A surface that mixes positive charge with large nonpolar groups sets a binder two tasks: to pair with flexible, well-solvated lysine and arginine side chains, and to cover the greasy patches between them without burying an unpaired charge. The site considered here, on a GyrI-like small molecule binding domain-containing protein from Bacillaceae, posed this problem to a helical minibinder of 76 residues. All structures and changes in binding came from computation, and none was measured.

Target sequence: MKKVETKPLKTHDHRKIHKNIYQMKQGNTMIQELPALKFVSQRMVTSYHMEWDGHPEPKDEKWIAWKVANQLKQITKKELAYKFKRMPPEIVWHKKDKNGKWIVDQMLLVADCVTDAMYDRAIEKVKKNLRVNELPKITFVKTKPTLCAQIFHLGHYRDTKESLRKLTSELEEKGYHAIGAHREIYLKPAMACYPPEKCETIIRVKVEKVE

Starting binder sequence: MTEEEKIVEYLFADAKDSEDEELYELTKELDKFVKSGKKVDKKKLEKFLDDILDEINDVGDLAFFMDVKKELLERQ

Structure prediction before any mutation:
């Protein structure tokens, strides 16, 4: 049997590639244009914040977009020799439904080199591995450059509303207003067993300049 | 079975299910370390465990590994 030696591939950390938008100090507010980004996104209706008591997984729907993102990591590594790290989960909090559950998009950033064809193959691989014909509502999201504001939140993820209000207030002072749903990026989430006071979250909203 | 032996078993299964060669190789190294019982430089161990953490692709395994990582580092 022939022994195969391979060089370790360089690991691309997209938090470092996009450090302007993923690395922040506590209390900082920033306004900047985000670059075009690519995500694997799953639309979910969840009681995650209502019933979550330190448990990492929501009780309602399973988040399986993680598996799709992992297959994309394998595909770019094998086909392009491009290895990238798993990114922190991001949740866009759209609205509550009648039962107090949230309609969200739970998302993972993927590398810029991911194509629609790679995404399609990743979906088919996950279907095969799970032995199912269909997956939950998972999409490949490609954003355009967008003006956003964000603030770093240190502490319990249930207290992010206060940081969102602070962000909104600072935006108004600077002549901007927030539009649309806010996004939370869980740099150090409770689901990875960080104690509440050590959790780290970026809160981000789209903005426009007030005329 | 110790907690570190359990997580090694789970990570092998996860790597197999996802066809993740990098996770598999890292898990082999973790298994070797765990079985050796050797003390190592804490900084080097933390770097290695963080490399594994970055490759974990199952939410349950992530939570469990974070606990094991803490215990392994405290043991050094």
């Amino acid at each position: 049997m022939k022994k195969v030696e391979t060089k370790p591939l360089k690991t691309h950390d997209h938090r470092k590639i996009h450090k302007n938008i993923y690395q922040m100090k506590q209390g900082n507010t920033m306004i900047q244009e985000l670059p075009a980004l690519k995500f694997v996104s799953q639309r979910m209706v969840t009681s995650y914040h209502m019933e979550w008591d330190g448990h990492p997984e929501p009780k309602d729907e399973k988040w399986i977009a993680w598996k799709v993102a992992n297959q994309l990591k394998q595909i770019t590594k094998k086909e392009l020799a491009y290895k990238f790290k798993r990114m922190p989960p991001e949740i866009v909090w759209h609205k509550k439904d009648k039962n107090g559950k949230w309609i969200v998009d739970q998302m993972l950033l993927v590398a810029d080199c991911v194509t629609d064809a790679m995404y399609d193959r990743a979906i088919e691989k996950v279907k095969k591995n799970l032995r199912v014909n269909e997956l939950p509502k998972i999409t490949f999201v490609k954003t355009k450059p967008t003006l956003c504001a964000q603030i770093f939140h240190l502490g319990h993820y249930r207290d992010t509303k206060e940081s969102l209000r602070k962000l909104t207030s600072e935006l108004e002072e600077k002549g901007y207003h927030a539009i649309g749903a806010h996004r939370e990026i869980y740099l150090k989430p409770a689901m990875a067993c960080y104690p509440p006071e050590k959790c780290e979250t970026i809160i981000r909203v789209k903005v426009e300049k007030v005329e | 079975m110790t907690e570190e032996e359990k997580i090694v078993e789970y990570l092998f299964a996860d790597a197999k299910d996802s066809e993740d060669e990098e996770l598999y190789e890292l898990t082999k190294e973790l298994d070797k370390f765990v079985k050796s019982g050797k003390k190592v430089d804490k900084k080097k161990l933390e770097k290695f465990l963080d490399d594994i953490l970055d490759e974990i692709n199952d939410v349950g395994d992530l939570a469990f590994f974070m606990d094991v990582k803490k215990e392994l580092l405290e043991r050094q």

Each step applied one or more swaps to the parent sequence, meaning the best design up to that point, and was judged against it. Swaps always refer to the binder.

## Step 1: Glu21Arg

Glu21Arg gave a poorer predicted binder. The swap reversed a charge in helix 2, which may have been unfavorable near a lysine-rich target. Neither sequence could be placed reliably on the target, however, so no particular contact accounted for the result.

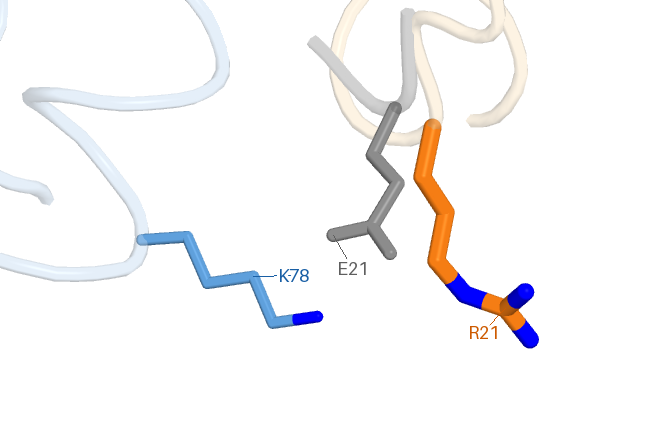
Glu21Arg near target Lys78, with the old side chain in gray, the new one in orange and the target residue in blue. Dashes in these pictures mark polar contacts in a single prediction; the text counts only contacts that most of the models share.

## Step 2: Glu22Leu + Asn57Thr

Glu22Leu + Asn57Thr was also a poorer predicted binder. It removed a carboxylate from helix 2 and put a β-branched residue in the loop between helices 3 and 4. The binding mode remained uncertain, and the effects of the two swaps could not be separated.

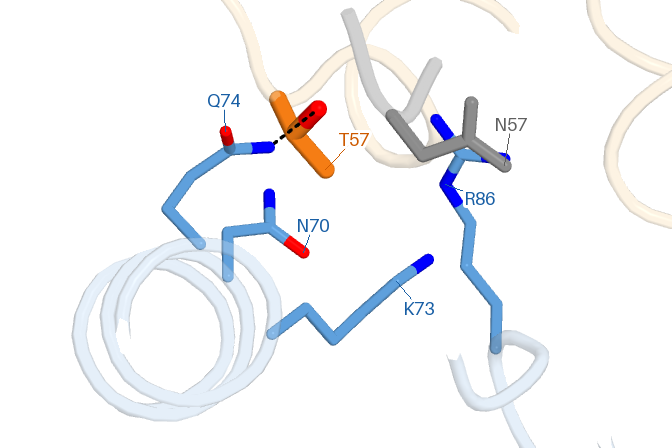
Asn57Thr with target Asn70, Lys73, Gln74 and Arg86, the old binder superimposed on the new pose.

## Step 3: Asn57Ile

With Asn57Ile, the design was a poorer predicted binder than the parent sequence. Isoleucine replaced a hydrogen-bonding amide with a branched hydrocarbon, but there was no dependable model of the complex to show why this mattered.

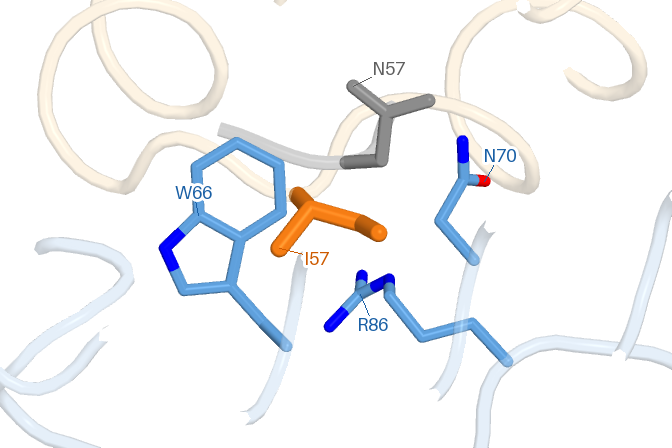
Asn57Ile beside target Trp66, Asn70 and Arg86.

## Step 4: Asn57Leu

Asn57Leu likewise produced a poorer predicted binder, again with no settled placement. Leucine lacks the β-branch of isoleucine, so their shared outcome suggested that hydrophobic bulk, whatever its shape, did not suit this loop position.

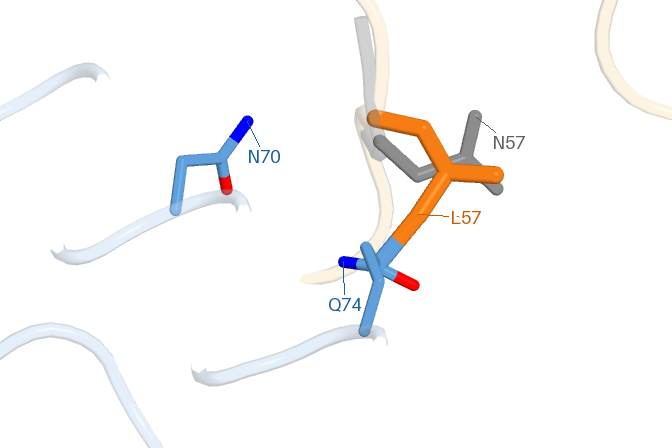
Asn57Leu with target Asn70 and Gln74, the old binder superimposed on the new pose.

## Step 5: Leu62Tyr

Leu62Tyr made a far better predicted binder and became the parent sequence. The complex now had a well-defined arrangement, in which Tyr62 of helix 4 lay against target Trp66. A broad aromatic ring probably complemented the indole better than leucine could, giving the helix a nonpolar anchor. With no reliable contacts for Leu62 to compare, this remained an inference.

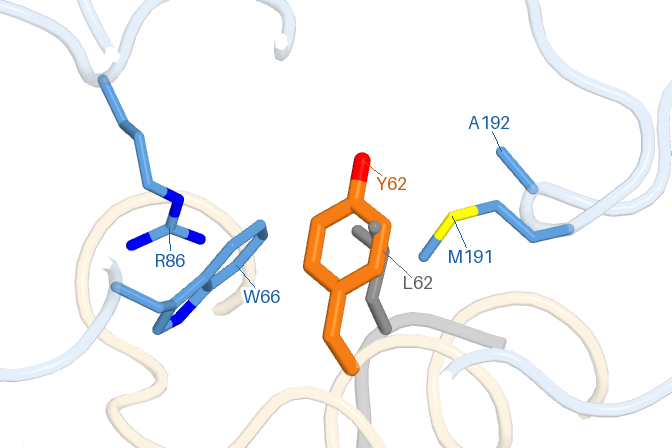
Leu62Tyr among target Trp66, Arg86, Met191 and Ala192.

## Step 6: Asp54Pro + Asn57Ser

Asp54Pro + Asn57Ser was a far poorer predicted binder, and the defined binding mode disappeared. In the parent sequence, Asp54 of helix 3 formed a salt bridge with target Lys73, rested against Lys85, and made backbone hydrogen bonds with Lys73 and Arg86. Binder Asn57 hydrogen-bonded to target Asn70. Proline has neither a charge nor a backbone NH and tends to distort helices, making it a plausible cause, although this step alone could not assign the loss.

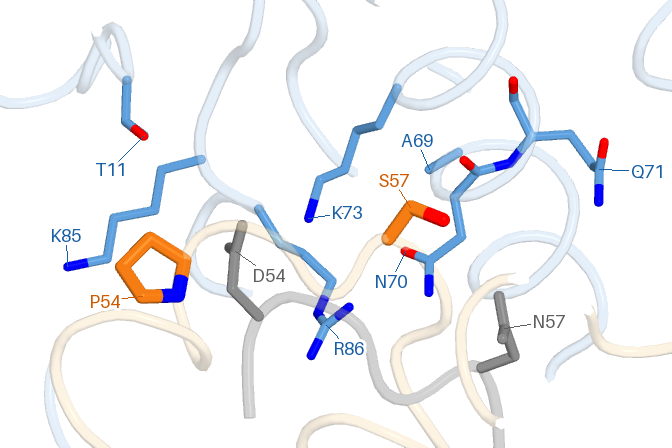
Asp54Pro + Asn57Ser overlaid on the earlier pose, near target Asn70, Lys73, Lys85 and Arg86.

## Step 7: Asp58Met + Met66Tyr

Combining Asp58Met + Met66Tyr yielded a much poorer predicted binder that could not be positioned with confidence. Loop residue Asp58 had paired with target Lys67, while Met66 in helix 4 had touched target Ala192. Methionine could not keep the salt bridge, and a rigid tyrosine may have fitted poorly where a flexible chain had been. Either swap could have been responsible.

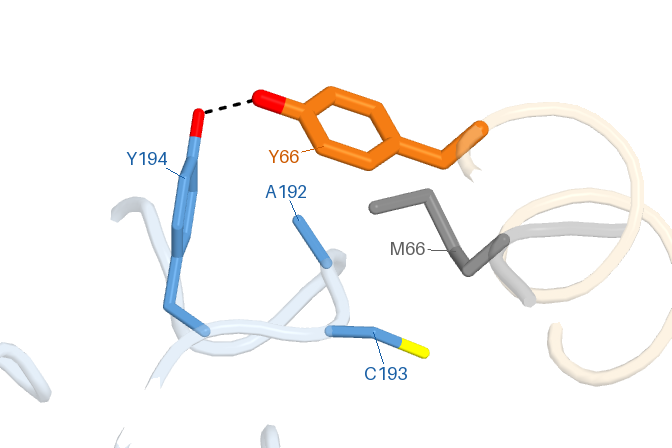
Met66Tyr beside target Ala192, Cys193 and Tyr194.

## Step 8: Asn57Thr + Ala63Lys

Asn57Thr + Ala63Lys gave a far poorer predicted binder with no clear binding mode. The first swap removed the amide that had hydrogen-bonded to target Asn70. The second put a long, charged chain in helix 4, where the methyl group of Ala63 had met target Pro56. A polar contact and a nonpolar one were thus altered together, leaving their shares unresolved.

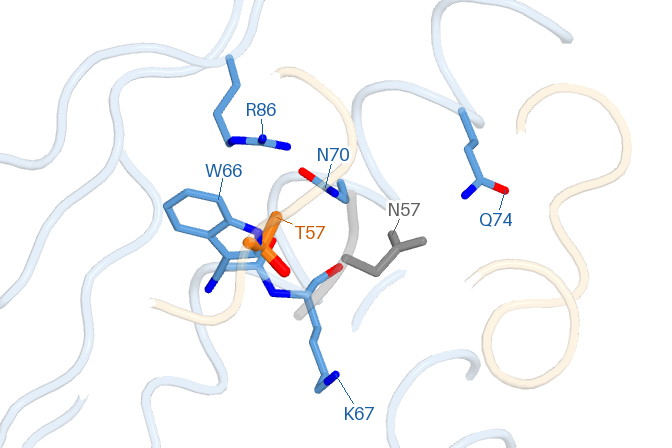
Asn57Thr overlaid on the earlier pose, with target Trp66, Lys67, Asn70, Gln74 and Arg86.

## Step 9: Ile56Tyr

A far poorer predicted binder resulted from Ile56Tyr. Binder Ile56 had engaged target Trp66, Asn70 and Arg86 through backbone hydrogen bonds, which tyrosine could in principle also make. Those contacts therefore did not directly explain why the variant lost its defined placement. The larger ring may have shifted the loop that presented this backbone.

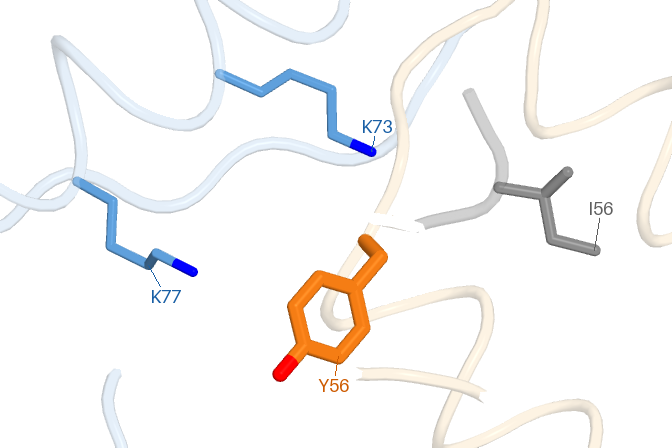
Ile56Tyr overlaid on the earlier pose, with target Lys73 and Lys77.

## Step 10: Met66Arg

Met66Arg left the design a much poorer predicted binder, with an uncertain orientation on the target. Methionine had offered a pliable, nonpolar surface to target Ala192. The guanidinium group of arginine is costly to remove from water and was probably a poor match for that patch.

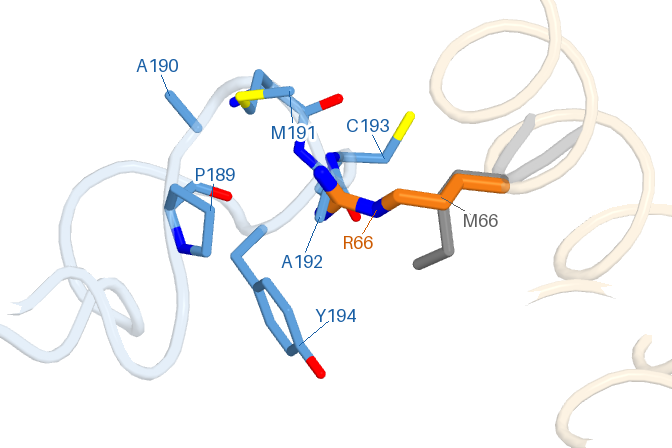
Met66Arg overlaid on the earlier pose, beside target residues Pro189 through Tyr194.

## Step 11: Ala63Lys

On its own, Ala63Lys was a far poorer predicted binder, and the complex again became ill-defined. The contact with target Pro56 seemed to leave little tolerance for lysine, whether because of its length or its charge. This swap was sufficient to explain the outcome of step 8, which consequently said little about Asn57Thr.

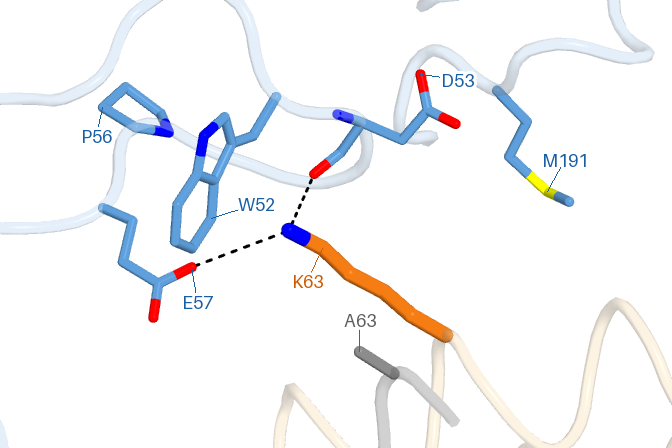
Ala63Lys among target Trp52, Asp53, Pro56, Glu57 and Met191.

## Step 12: Asn57Ser

Asn57Ser alone gave a better predicted binder and was carried forward. Ser57 gave up the hydrogen bond to target Asn70 and instead nestled against Asn70 and Lys67. The backbone of binder Ile56 also lost its bond to Asn70, but in helix 1 the backbones of Asp17 and Ser18 gained hydrogen bonds to target Asn129 and Gln71, respectively.

A smaller polar side chain may have let the binder settle so that helix 1 engaged, a reading consistent with the results for isoleucine and leucine. The outcome also pointed to Asp54Pro as the damaging swap in step 6.

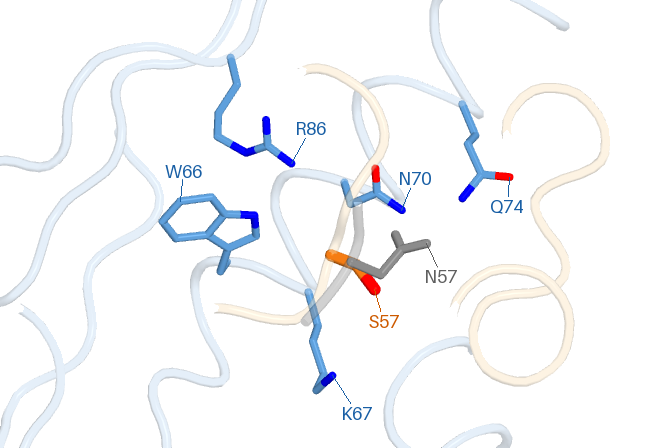
Asn57Ser with target Trp66, Lys67, Asn70, Gln74 and Arg86.

## Step 13: Asp58Ile

Asp58Ile turned the new parent sequence into a far poorer predicted binder, for which no reliable complex emerged. Isoleucine could not replace the salt bridge from Asp58 to target Lys67. As with methionine in step 7, a hydrophobic residue here would have left that lysine without its partner.

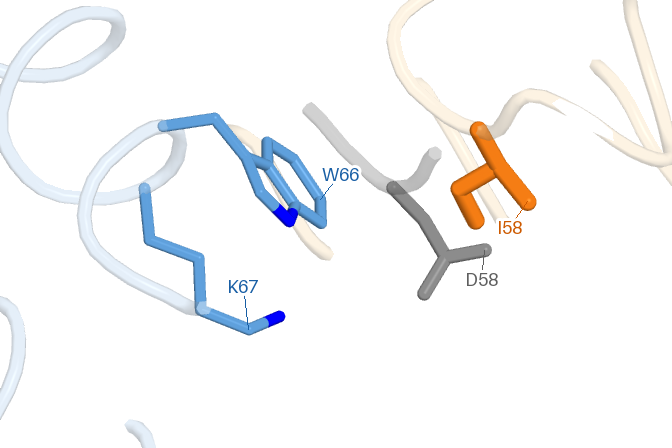
Asp58Ile beside target Trp66 and Lys67.

## Step 14: Ile56Glu + Val59Leu

Ile56Glu + Val59Leu was a much poorer predicted binder and had no settled position. The Ile56 backbone had bonded to target Arg86, and Val59 of helix 4 had sat among target Pro56, Glu57, Trp63 and Trp66. Leucine may have overfilled that niche, or glutamate may have disturbed the loop; neither was tested alone. Added negative charge was evidently no guarantee of improvement at this basic site.

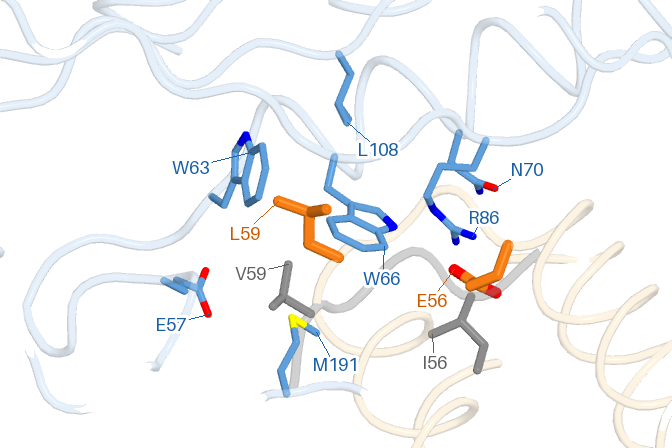
Ile56Glu + Val59Leu overlaid on the earlier pose, near target Glu57, Trp63, Trp66, Asn70 and Arg86.

## Step 15: Asp17Gln + Asp20Asn

Asp17Gln + Asp20Asn made a better predicted binder, and both swaps were kept. Gln17 preserved the backbone hydrogen bond to target Asn129. In the loop after helix 1, Asp20 had only rested against target Gln74, whereas Asn20 also hydrogen-bonded to it. Binder Ser57 meanwhile lost contact with target Lys67.

An amide can both donate and accept hydrogen bonds, which may have suited these neutral target residues better than a carboxylate did. Neither aspartate had been in a salt bridge, so removing their charges probably cost little. The gain could not be credited to either swap individually.

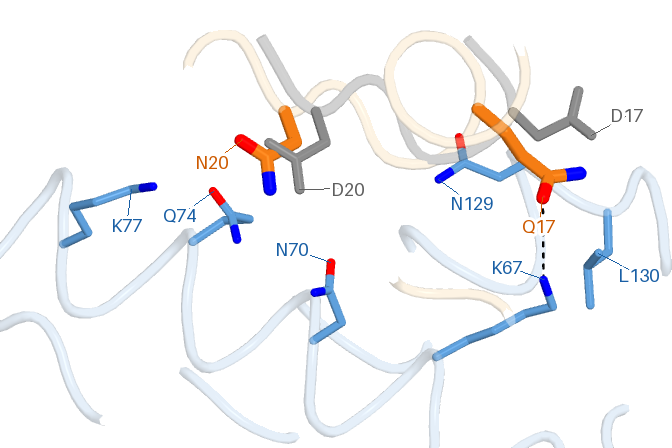
Asp17Gln + Asp20Asn near target Gln74, Lys77, Asn129 and Leu130.

## Step 16: Asp58Ile

Repeated on the updated parent sequence, Asp58Ile again gave a far poorer predicted binder. This time the complex stayed interpretable: Ile58 lay against target Asp60, and the salt bridge to target Lys67 was gone. Binder Ile56 regained its backbone bond to target Asn70, but this did not compensate. A large loss in two backgrounds supported the importance of the carboxylate at position 58.

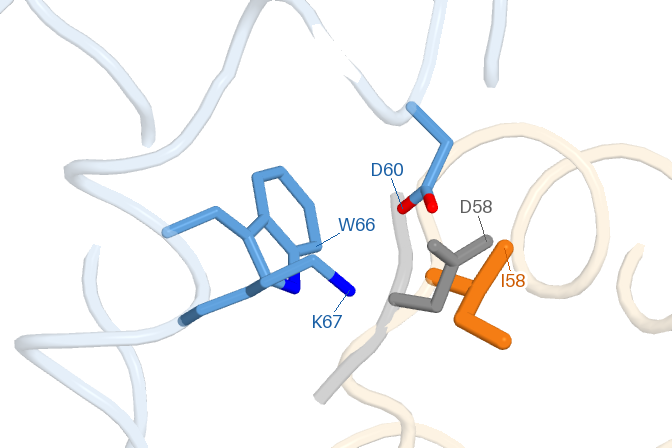
Asp58Ile with target Asp60, Trp66 and Lys67.

## Step 17: Ser18Thr

Ser18Thr produced a better predicted binder and was retained. This helix 1 position kept its backbone hydrogen bond to target Gln71, so its own contacts did not explain the gain. Elsewhere, binder Asn20 acquired a hydrogen bond to target Lys77, and binder Glu55 a salt bridge with target Lys73. The added methyl group may have adjusted how the binder sat, bringing those polar groups into range.

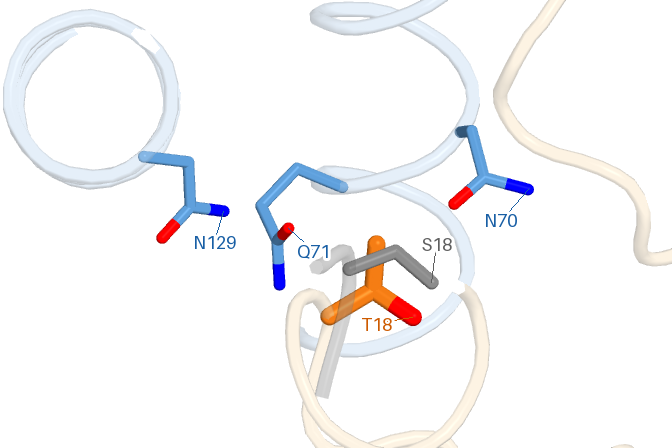
Ser18Thr beside target Asn70, Gln71 and Asn129.

## The resulting design

The best design overall carried Asp17Gln + Ser18Thr + Asp20Asn + Asn57Ser + Leu62Tyr. It was a far better predicted binder than the starting sequence, and its interface was modelled with confidence.

Final binder sequence: MTEEEKIVEYLFADAKQTENEELYELTKELDKFVKSGKKVDKKKLEKFLDDILDEISDVGDYAFFMDVKKELLERQ

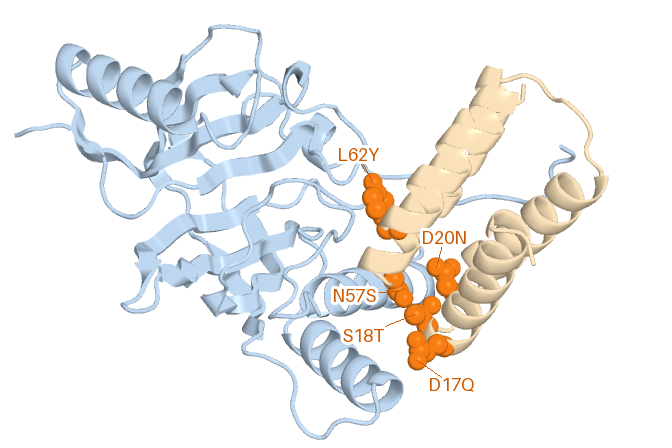
The final complex, with the target in pale blue, the binder in pale orange and side chains that differ from the start as orange spheres.

## What the predictions favored

The predictions favored a closely fitted, largely nonpolar face on binder helix 4. This comprised an aromatic Tyr62 against target Trp66 and Met191, a compact Val59 beside target Trp63 and Trp66, a small Ala63 at target Pro56, and a flexible, uncharged Met66 against target Ala192 and Cys193.

Around that face they favored acidic residues with specific partners. Binder Asp58 paired with target Lys67, and binder Asp54 with target Lys73. Binder Glu19, Glu22 and Glu55 also formed salt bridges with target lysines, although none was swapped alone. Neutral polar side chains were preferred near the target's amides: a small serine at binder position 57, threonine at 18, and glutamine and asparagine together at 17 and 20.

The swaps to avoid, by these predictions, were those that put positive charge at binder positions 21, 63 or 66, hydrophobic bulk at 57, a hydrophobic residue in place of Asp58, or tyrosine in place of Ile56. Proline at 54 was probably harmful as well.